# Side-chain chemistry at the interface between a minibinder and an acyl carrier protein

A surface that mixes exposed hydrocarbon with carboxylate groups poses a double problem: a partner must shield the nonpolar side chains from water without stranding the charges beside them. The site considered here, on an acyl carrier protein from Microbacteriaceae, was of this kind, with aliphatic and aromatic residues lying among aspartates and a glutamate. An 86-residue helical minibinder was varied against it, with a script choosing the mutations and applying them in each round to the best design so far, termed the parent. All structures and outcomes came from a structure prediction model rather than from measurement, and real binding may differ.

Target sequence: MSESITSESAAAVSESPVALWLIDRIRFYDQVDAETITLDAPLTDLGLDSIYVLTLCGDIEDTYGLAIDPTFFADYATLGELADGLSARIDGK

Starting binder sequence: SILRALEDHLRALREGRATFQDTRRFFAQPEYDRAFEIVVEIKKAAERGEASEADIAMVERFLELGRQITIIFRRLLLEEKRARNQ

Predicted starting complex, target first:
């Protein structure tokens, strides 16, 4: 019963706005089942072929003002690691 | 060449002659997938100072053309999603 309140608090502590945004973007591209889009998921499992990698770069630039190219993604193994790396880039601008 | 093919596709998109599905098919070609991988590897090598100026120029042109195509593709993607939801 109180898990939803605890969930909201835990989500605010354990998940960044960037992580939630990335999940929503990848869900929007609709290349994989939504239940596979988790922070533990390998980036290679998210249906991000070249056009969607380039599209995500554009979405990041529009949303966060960062000029990102596809090499940025090559340094991360999972969606969560990507979210952490992107958060750091946003904070360090 | 791959760069000329990208230039032609961008022109077709700007002139309204290429569709969302045409663009997905273009980027799904095995030759393009391999070229994209090579471009990413050269860009990474360039960041280490290990790429020729000619390779860097090619990579920058490739990525800029890709960027311009995706500006249009993102609008077409939104239109495609709205059409399917209707």
């Amino acid at each position: 019963m109180s898990e939803s309140i605890t969930s909201e608090s835990a989500a605010a502590v354990s998940e960044s706005p960037v992580a939630l945004w990335l999940i929503d973007r990848i869900r929007f591209y609709d290349q994989v089942d939504a239940e596979t889009i988790t922070l533990d998921a390998p980036l290679t499992d998210l249906g991000l072929d070249s056009i969607y990698v380039l599209t995500l770069c554009g979405d990041i630039e529009d949303t966060y003002g960062l000029a990102i190219d596809p090499t940025f993604f090559a340094d991360y193994a999972t969606l969560g690691e990507l979210a952490d790396g992107l958060s750091a880039r946003i904070d360090g601008k | 060449s791959i760069l000329r093919a990208l230039e032609d596709h961008l022109r077709a998109l700007r002139e309204g002659r290429a569709t969302f599905q045409d663009t997905r098919r273009f980027f799904a070609q095995p030759e393009y997938d391999r070229a994209f991988e090579i471009v990413v590897e050269i860009k990474k090598a360039a960041e280490r100072g290990e790429a020729s100026e000619a390779d860097i120029a090619m990579v920058e042109r490739f990525l800029e053309l890709g960027r311009q195509i995706t500006i249009i593709f993102r609008r077409l993607l939104l239109e495609e999603k709205r059409a399917r939801n209707q």

## Round 1: K43Y+K44R

Versus the parent, K43Y+K44R was predicted to bind worse. Both lysines, in the binder's third helix, had rested against target Thr71, and Lys43 had formed a salt bridge with target Asp69. Tyr43 still touched these residues but offered no charge, while Arg44 kept its contact and added a salt bridge to target Asp75. The new ion pair may have been a poor substitute for the old, although the mutations were not tested separately.

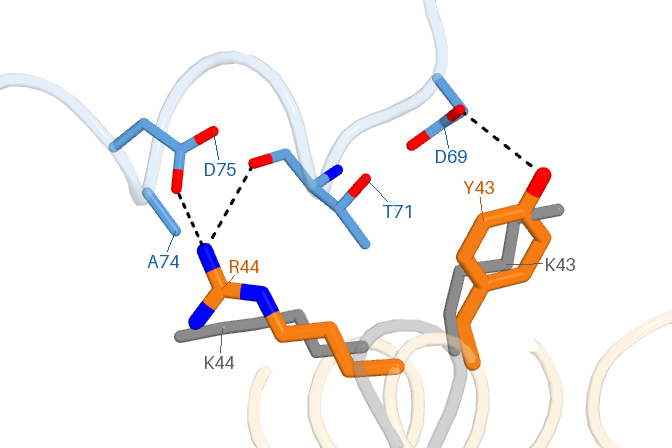
K43Y+K44R beside target Asp69, Thr71, Ala74 and Asp75, with old side chains in gray, new ones in orange and target residues in blue. In every panel, a dashed line is a polar contact in that particular model; some don't hold up in repeat predictions, and the text doesn't count them.

## Round 2: F27L

When F27L was put into the binder, predicted affinity for the target fell sharply. Phe27, in the binder's second helix, had lain against target Ile51, and leucine did likewise. Nearby, target Ser50 lost its contact with binder Phe36 and gained a hydrogen bond from binder Asp33. These shifts hardly explained so large a loss, but the broad aromatic ring plausibly covered this nonpolar patch more fully than leucine could.

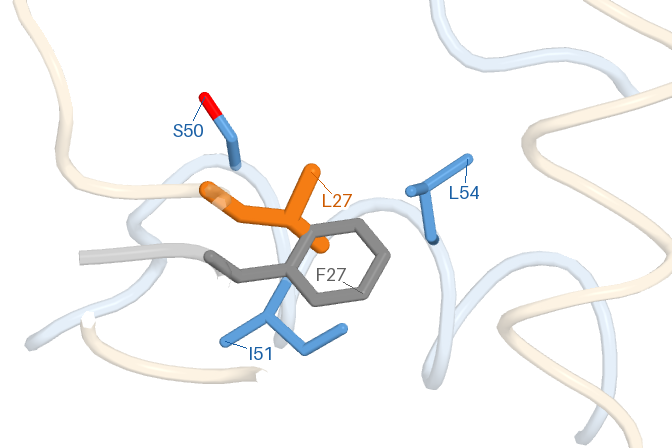
F27L with target Ser50, Ile51 and Leu54.

## Round 3: K43Y+L78V

In the model, K43Y+L78V appeared to leave the binder worse at binding the target. Tyr43 again gave up the salt bridge to target Asp69, retaining only the contact with Thr71. In the binder's fourth helix, the shorter Val78 no longer reached target Phe28 as leucine had. The recurrence of K43Y in weaker variants pointed to the missing charge, without isolating it.

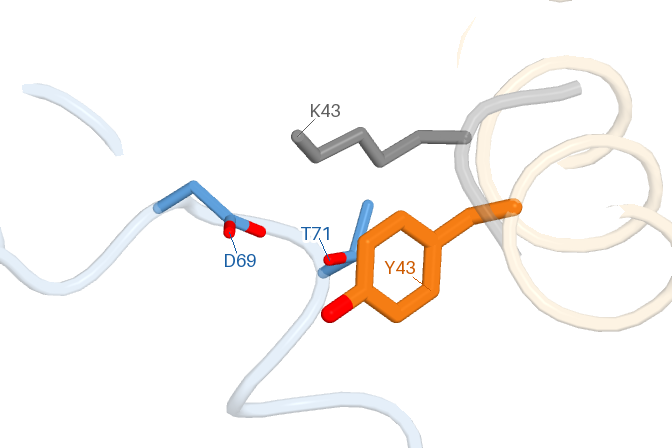
K43Y with target Asp69 and Thr71.

## Round 4: F27L+R74Q

The F27L+R74Q variant was expected to be far less able to bind the target. The model could not place it reliably, so its contacts could not be read. In the parent, Arg74 of the fourth helix had stretched along target Thr55 and Gly58 to pair with Asp59 and Asp62, an ionic role that neutral glutamine cannot fill. Because F27L had been very damaging alone, however, the cost of R74Q remained uncertain.

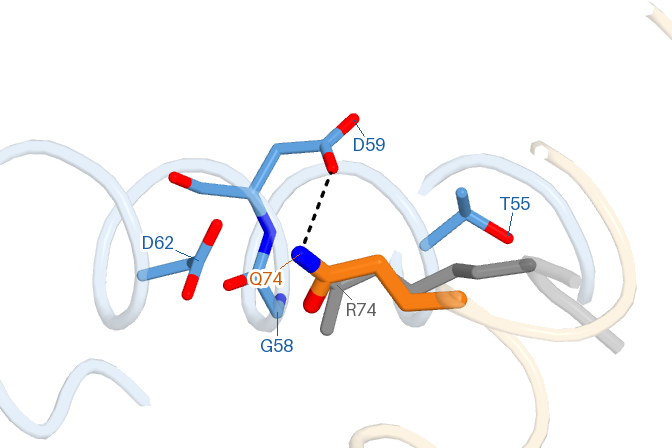
R74Q with target Thr55, Gly58, Asp59 and Asp62.

## Round 5: L77Q

For the binder carrying L77Q, the computed association was on par with that of the parent. Leu77, in the fourth helix, had touched the rings of target Phe28 and Tyr29. Glutamine kept only the former, while binder Arg84 gained a salt bridge to target Asp30. Either the tyrosine contact mattered little or the ion pair offset its loss, and the mutation was not retained.

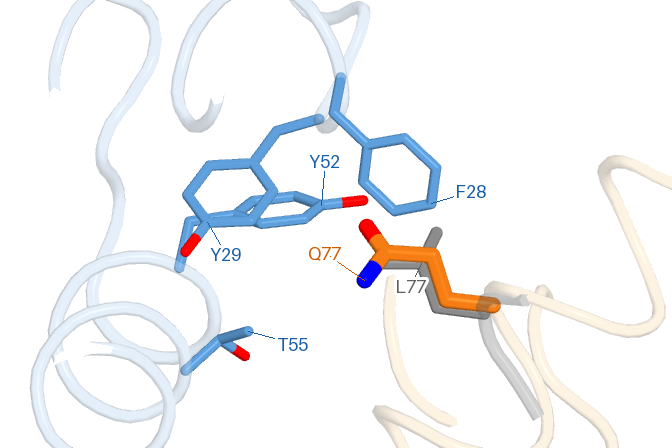
L77Q with target Phe28, Tyr29, Tyr52 and Thr55.

## Round 6: G66F+T70W

Set against the parent, G66F+T70W showed far inferior predicted binding. In the binder's fourth helix, Gly66 had only grazed target Leu54, while Thr70 had met both Leu54 and Thr55. The new rings each contacted Leu54, and Trp70 exchanged target Thr55 for Gly58. Such bulky, rigid groups, a helical turn apart, may together have crowded the interface.

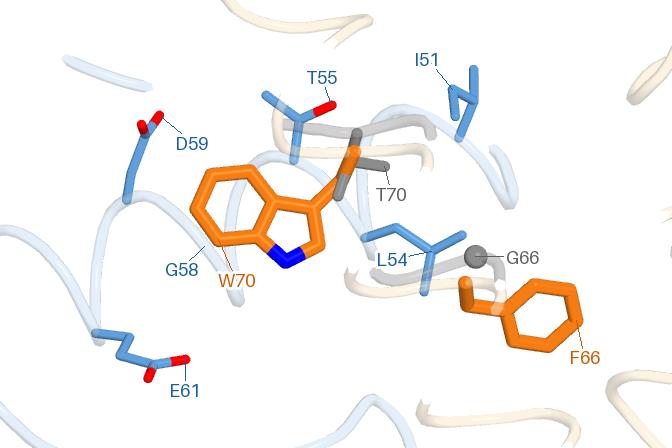
G66F+T70W with the target surface around Leu54, Thr55 and Gly58.

## Round 7: K44I+F73L

Compared with the parent, K44I+F73L bound worse in the prediction. Ile44 lost the lysine's contact with target Thr71. Phe73, in the binder's fourth helix, had spanned target Ile51 and Tyr52, whereas leucine reached only Ile51. Binder Phe20 and Thr23 also replaced Phe27 against that isoleucine. This suggested that the ring at position 73 helped to seat the binder, though K44I may have shared in the loss.

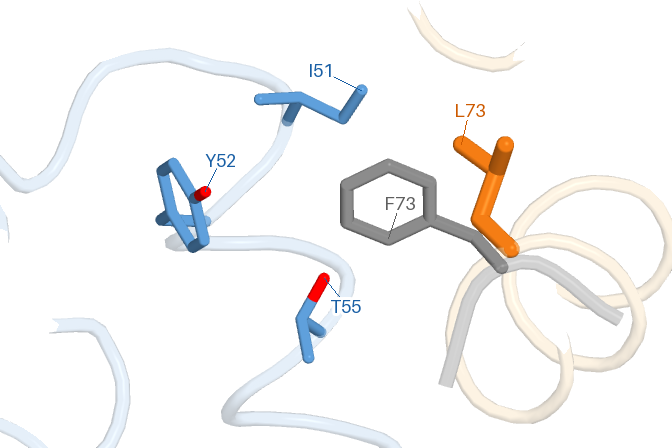
F73L with target Ile51, Tyr52 and Thr55.

## Round 8: L63K+F73H

With L63K+F73H in the binder, modelled affinity dropped steeply. Leu63, in the fourth helix, had sat against target Pro70, and lysine traded this contact for a salt bridge to target Asp69. His73 held target Ile51 but lost Tyr52, perhaps because its ring was smaller and more polar than that of phenylalanine. The added ion pair apparently did not repay the nonpolar contacts surrendered.

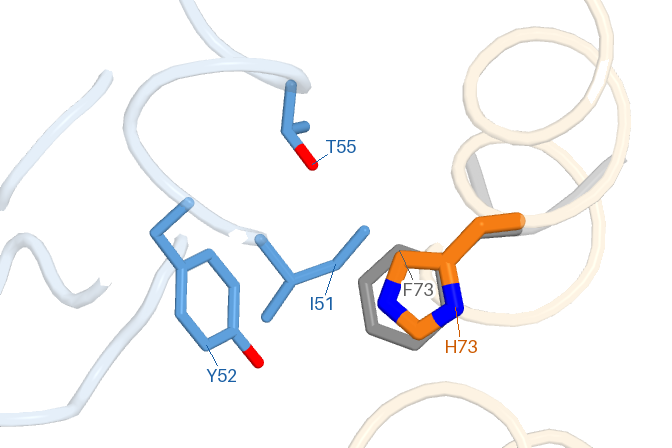
F73H with target Ile51, Tyr52 and Thr55.

## Round 9: D22E+G66L

In the model, D22E+G66L seemed to leave the binder no better or worse at binding. Position 22, in the binder's second helix, made no lasting target contact with either acid. Leu66 engaged target Leu54 more fully than glycine had, but binder Thr70 lost target Thr55, and binder Phe73 lost target Tyr52. Gains and losses may have cancelled, and the starting design remained the parent.

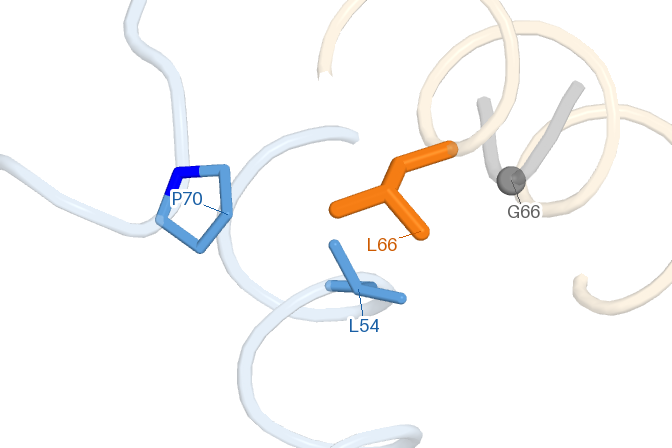
G66L with target Leu54 and Pro70.

## Round 10: A28D+D33K

The A28D+D33K variant was predicted to be better able to bind the target, and it became the parent. Ala28, in the binder's second helix, had made no persistent contact, whereas aspartate formed a hydrogen bond with target Ser50. In the third helix, binder Asp33 had brushed that serine, and its replacement lysine lay just within reach of target Asp49. Binder Phe27 also spread onto target Ser50 and Leu54, and binder Thr23 met target Ile51. The hydrogen bond, the charge reversal near an acidic loop and the added packing could all have contributed, so neither mutation could be credited alone.

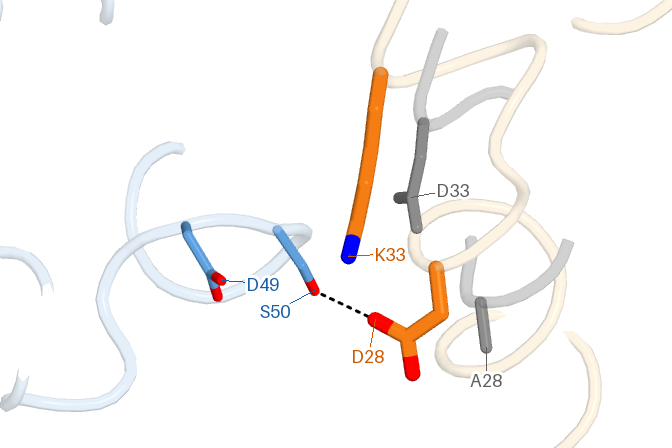
A28D+D33K with target Asp49 and Ser50.

## Round 11: F36L+L78E

For the binder bearing F36L+L78E, predicted association was about level with that of the new parent. Phe36, in the third helix, had covered target Pro70 and Thr71; leucine kept the proline contact, and binder Val40 gained target Ala74. Glu78 only skimmed target Phe28, against which leucine had rested. Both binder positions seemed fairly tolerant, but neither mutation was carried forward.

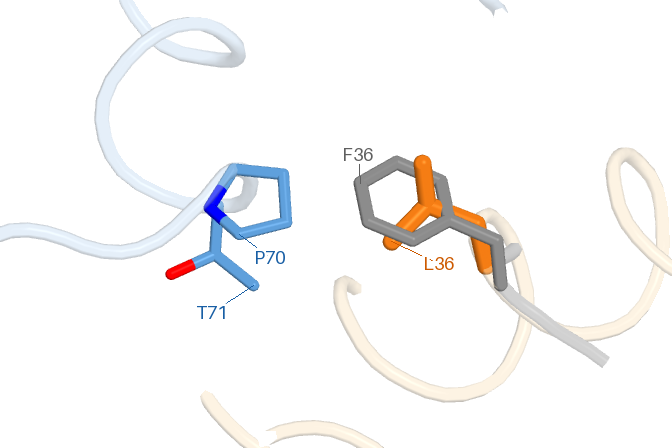
F36L with target Pro70 and Thr71.

## Round 12: F73L+R74N

When F73L+R74N was set against the parent, its computed binding was markedly inferior. Leu73 once more held target Ile51 without reaching Tyr52. The short, neutral Asn74 touched only target Thr55, forfeiting the contact with Gly58 and the salt bridges to Asp59 and Asp62. Removing aromatic packing and charge pairing side by side probably accounted for the size of the loss.

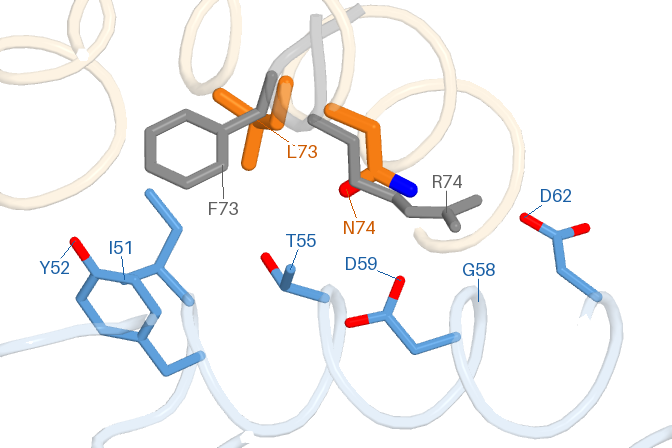
F73L+R74N with target Ile51, Tyr52, Thr55, Gly58, Asp59 and Asp62.

## Round 13: F73K+K81W

Relative to the parent, F73K+K81W was predicted to bind far worse. No trustworthy arrangement of the complex emerged, leaving only the parent's contacts as a guide. There, Lys81 of the fourth helix had lain along target Phe28, donated a hydrogen bond to its backbone and paired with target Asp30. Tryptophan could not supply that charge, while Lys73 put one where a ring had covered target Ile51 and Tyr52. Either change might have unsettled the interface.

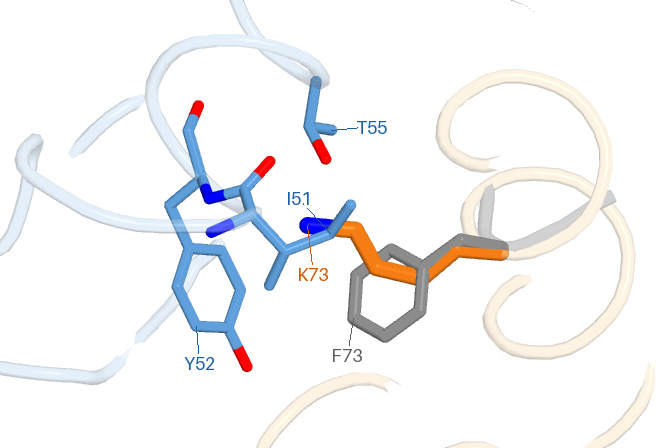
F73K, with the variant laid onto the parent's pose, beside target Ile51, Tyr52 and Thr55.

## Round 14: Q21E

When Q21E was introduced, predicted affinity held. Neither glutamine nor glutamate at this position in the binder's second helix made a sustained target contact. Binder Leu78 lost touch with target Phe28 at no evident cost, which again suggested a minor role for that contact. The parent was kept.

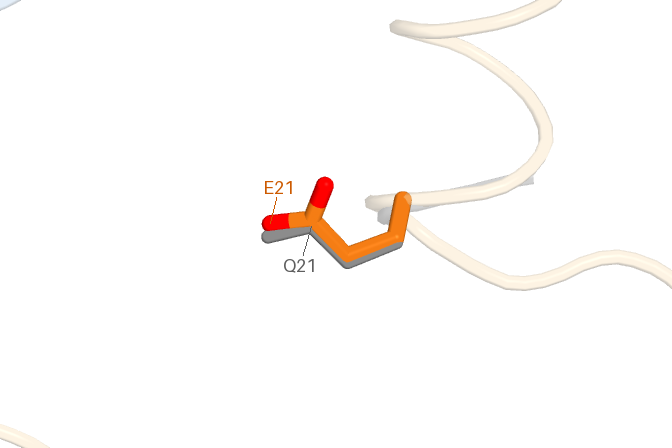
Q21E, with no target residue close enough to be drawn.

## Round 15: T70Q

In the model, T70Q appeared to make the binder better at binding the target, and it was carried forward. Gln70 stayed against target Leu54 but gave up Thr55, so its own contacts did not explain the gain. Elsewhere, binder Lys33 formed a salt bridge with target Asp49, binder Lys43 hydrogen-bonded to target Thr71, and binder Val40 reached target Ala74. Replacing a β-branched residue with a flexible one may have let the third helix settle more favorably.

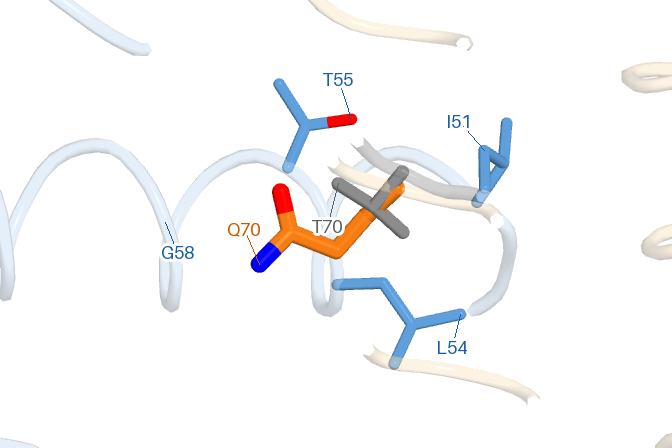
T70Q with target Ile51, Leu54, Thr55 and Gly58.

## Round 16: L63R

For the binder carrying L63R, association was predicted to be disfavored relative to the parent. Leu63 had contacted target Asp69 and Pro70, whereas arginine touched only the aspartate, without forming a salt bridge. The pairing of binder Lys33 with target Asp49 also disappeared. Like lysine before it, arginine had abandoned the proline ring, suggesting that this position suited a nonpolar side chain despite the neighboring acid.

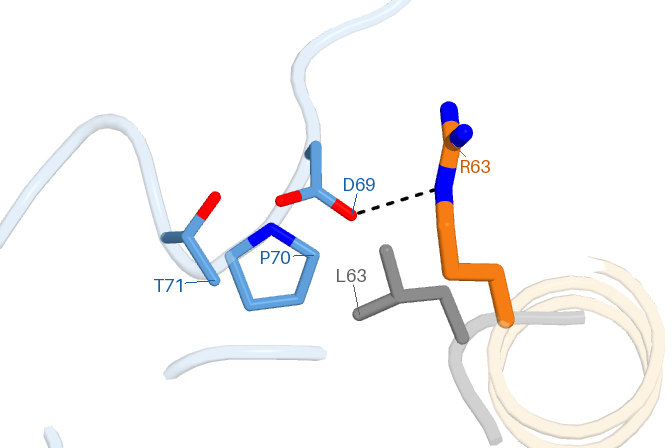
L63R with target Asp69, Pro70 and Thr71.

## The resulting design: A28D+D33K+T70Q

The best design was that of round 15, which carried A28D+D33K+T70Q. It was predicted to bind far better than the starting design, and its interface was modelled with confidence.

Final binder sequence: SILRALEDHLRALREGRATFQDTRRFFDQPEYKRAFEIVVEIKKAAERGEASEADIAMVERFLELGRQIQIIFRRLLLEEKRARNQ

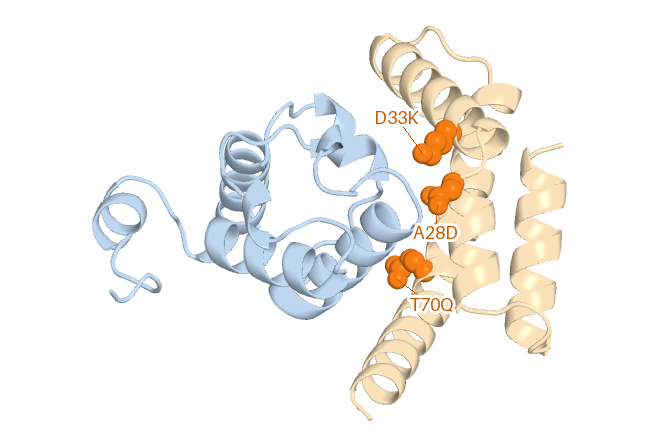
The whole final complex, with the target in pale blue, the binder in pale orange and the side chains of A28D+D33K+T70Q as orange spheres.

## What the target asked of a binder

The predictions favored aromatic cover around target Ile51, supplied by binder Phe27 and Phe73, the latter also reaching target Tyr52. The evidence was direct for Phe27, whereas Phe73 was only ever replaced alongside another residue, always with a predicted loss. Nonpolar leucine was preferred at binder position 63, against target Pro70, and flexible glutamine at position 70, against target Leu54.

Around this core, the favored design met the target's acids with positive side chains: binder Arg74 with Asp59 and Asp62, binder Lys43 with Asp69, binder Lys33 with Asp49, and the untested binder Arg67 with Glu61. Binder Lys81 held the backbone of target Phe28. The hydrogen bond from binder Asp28 did not persist in the final interface, leaving its contribution uncertain.

Binder positions 21, 22, 36, 77 and 78 tolerated certain substitutions, as did position 66 with leucine. The predictions argued against smaller or polar replacements for Phe27 and Phe73, paired bulky rings at positions 66 and 70, and positive charge at position 63. Variants that removed the charge at binder positions 43, 74 or 81 were also disfavored, although each carried a second mutation.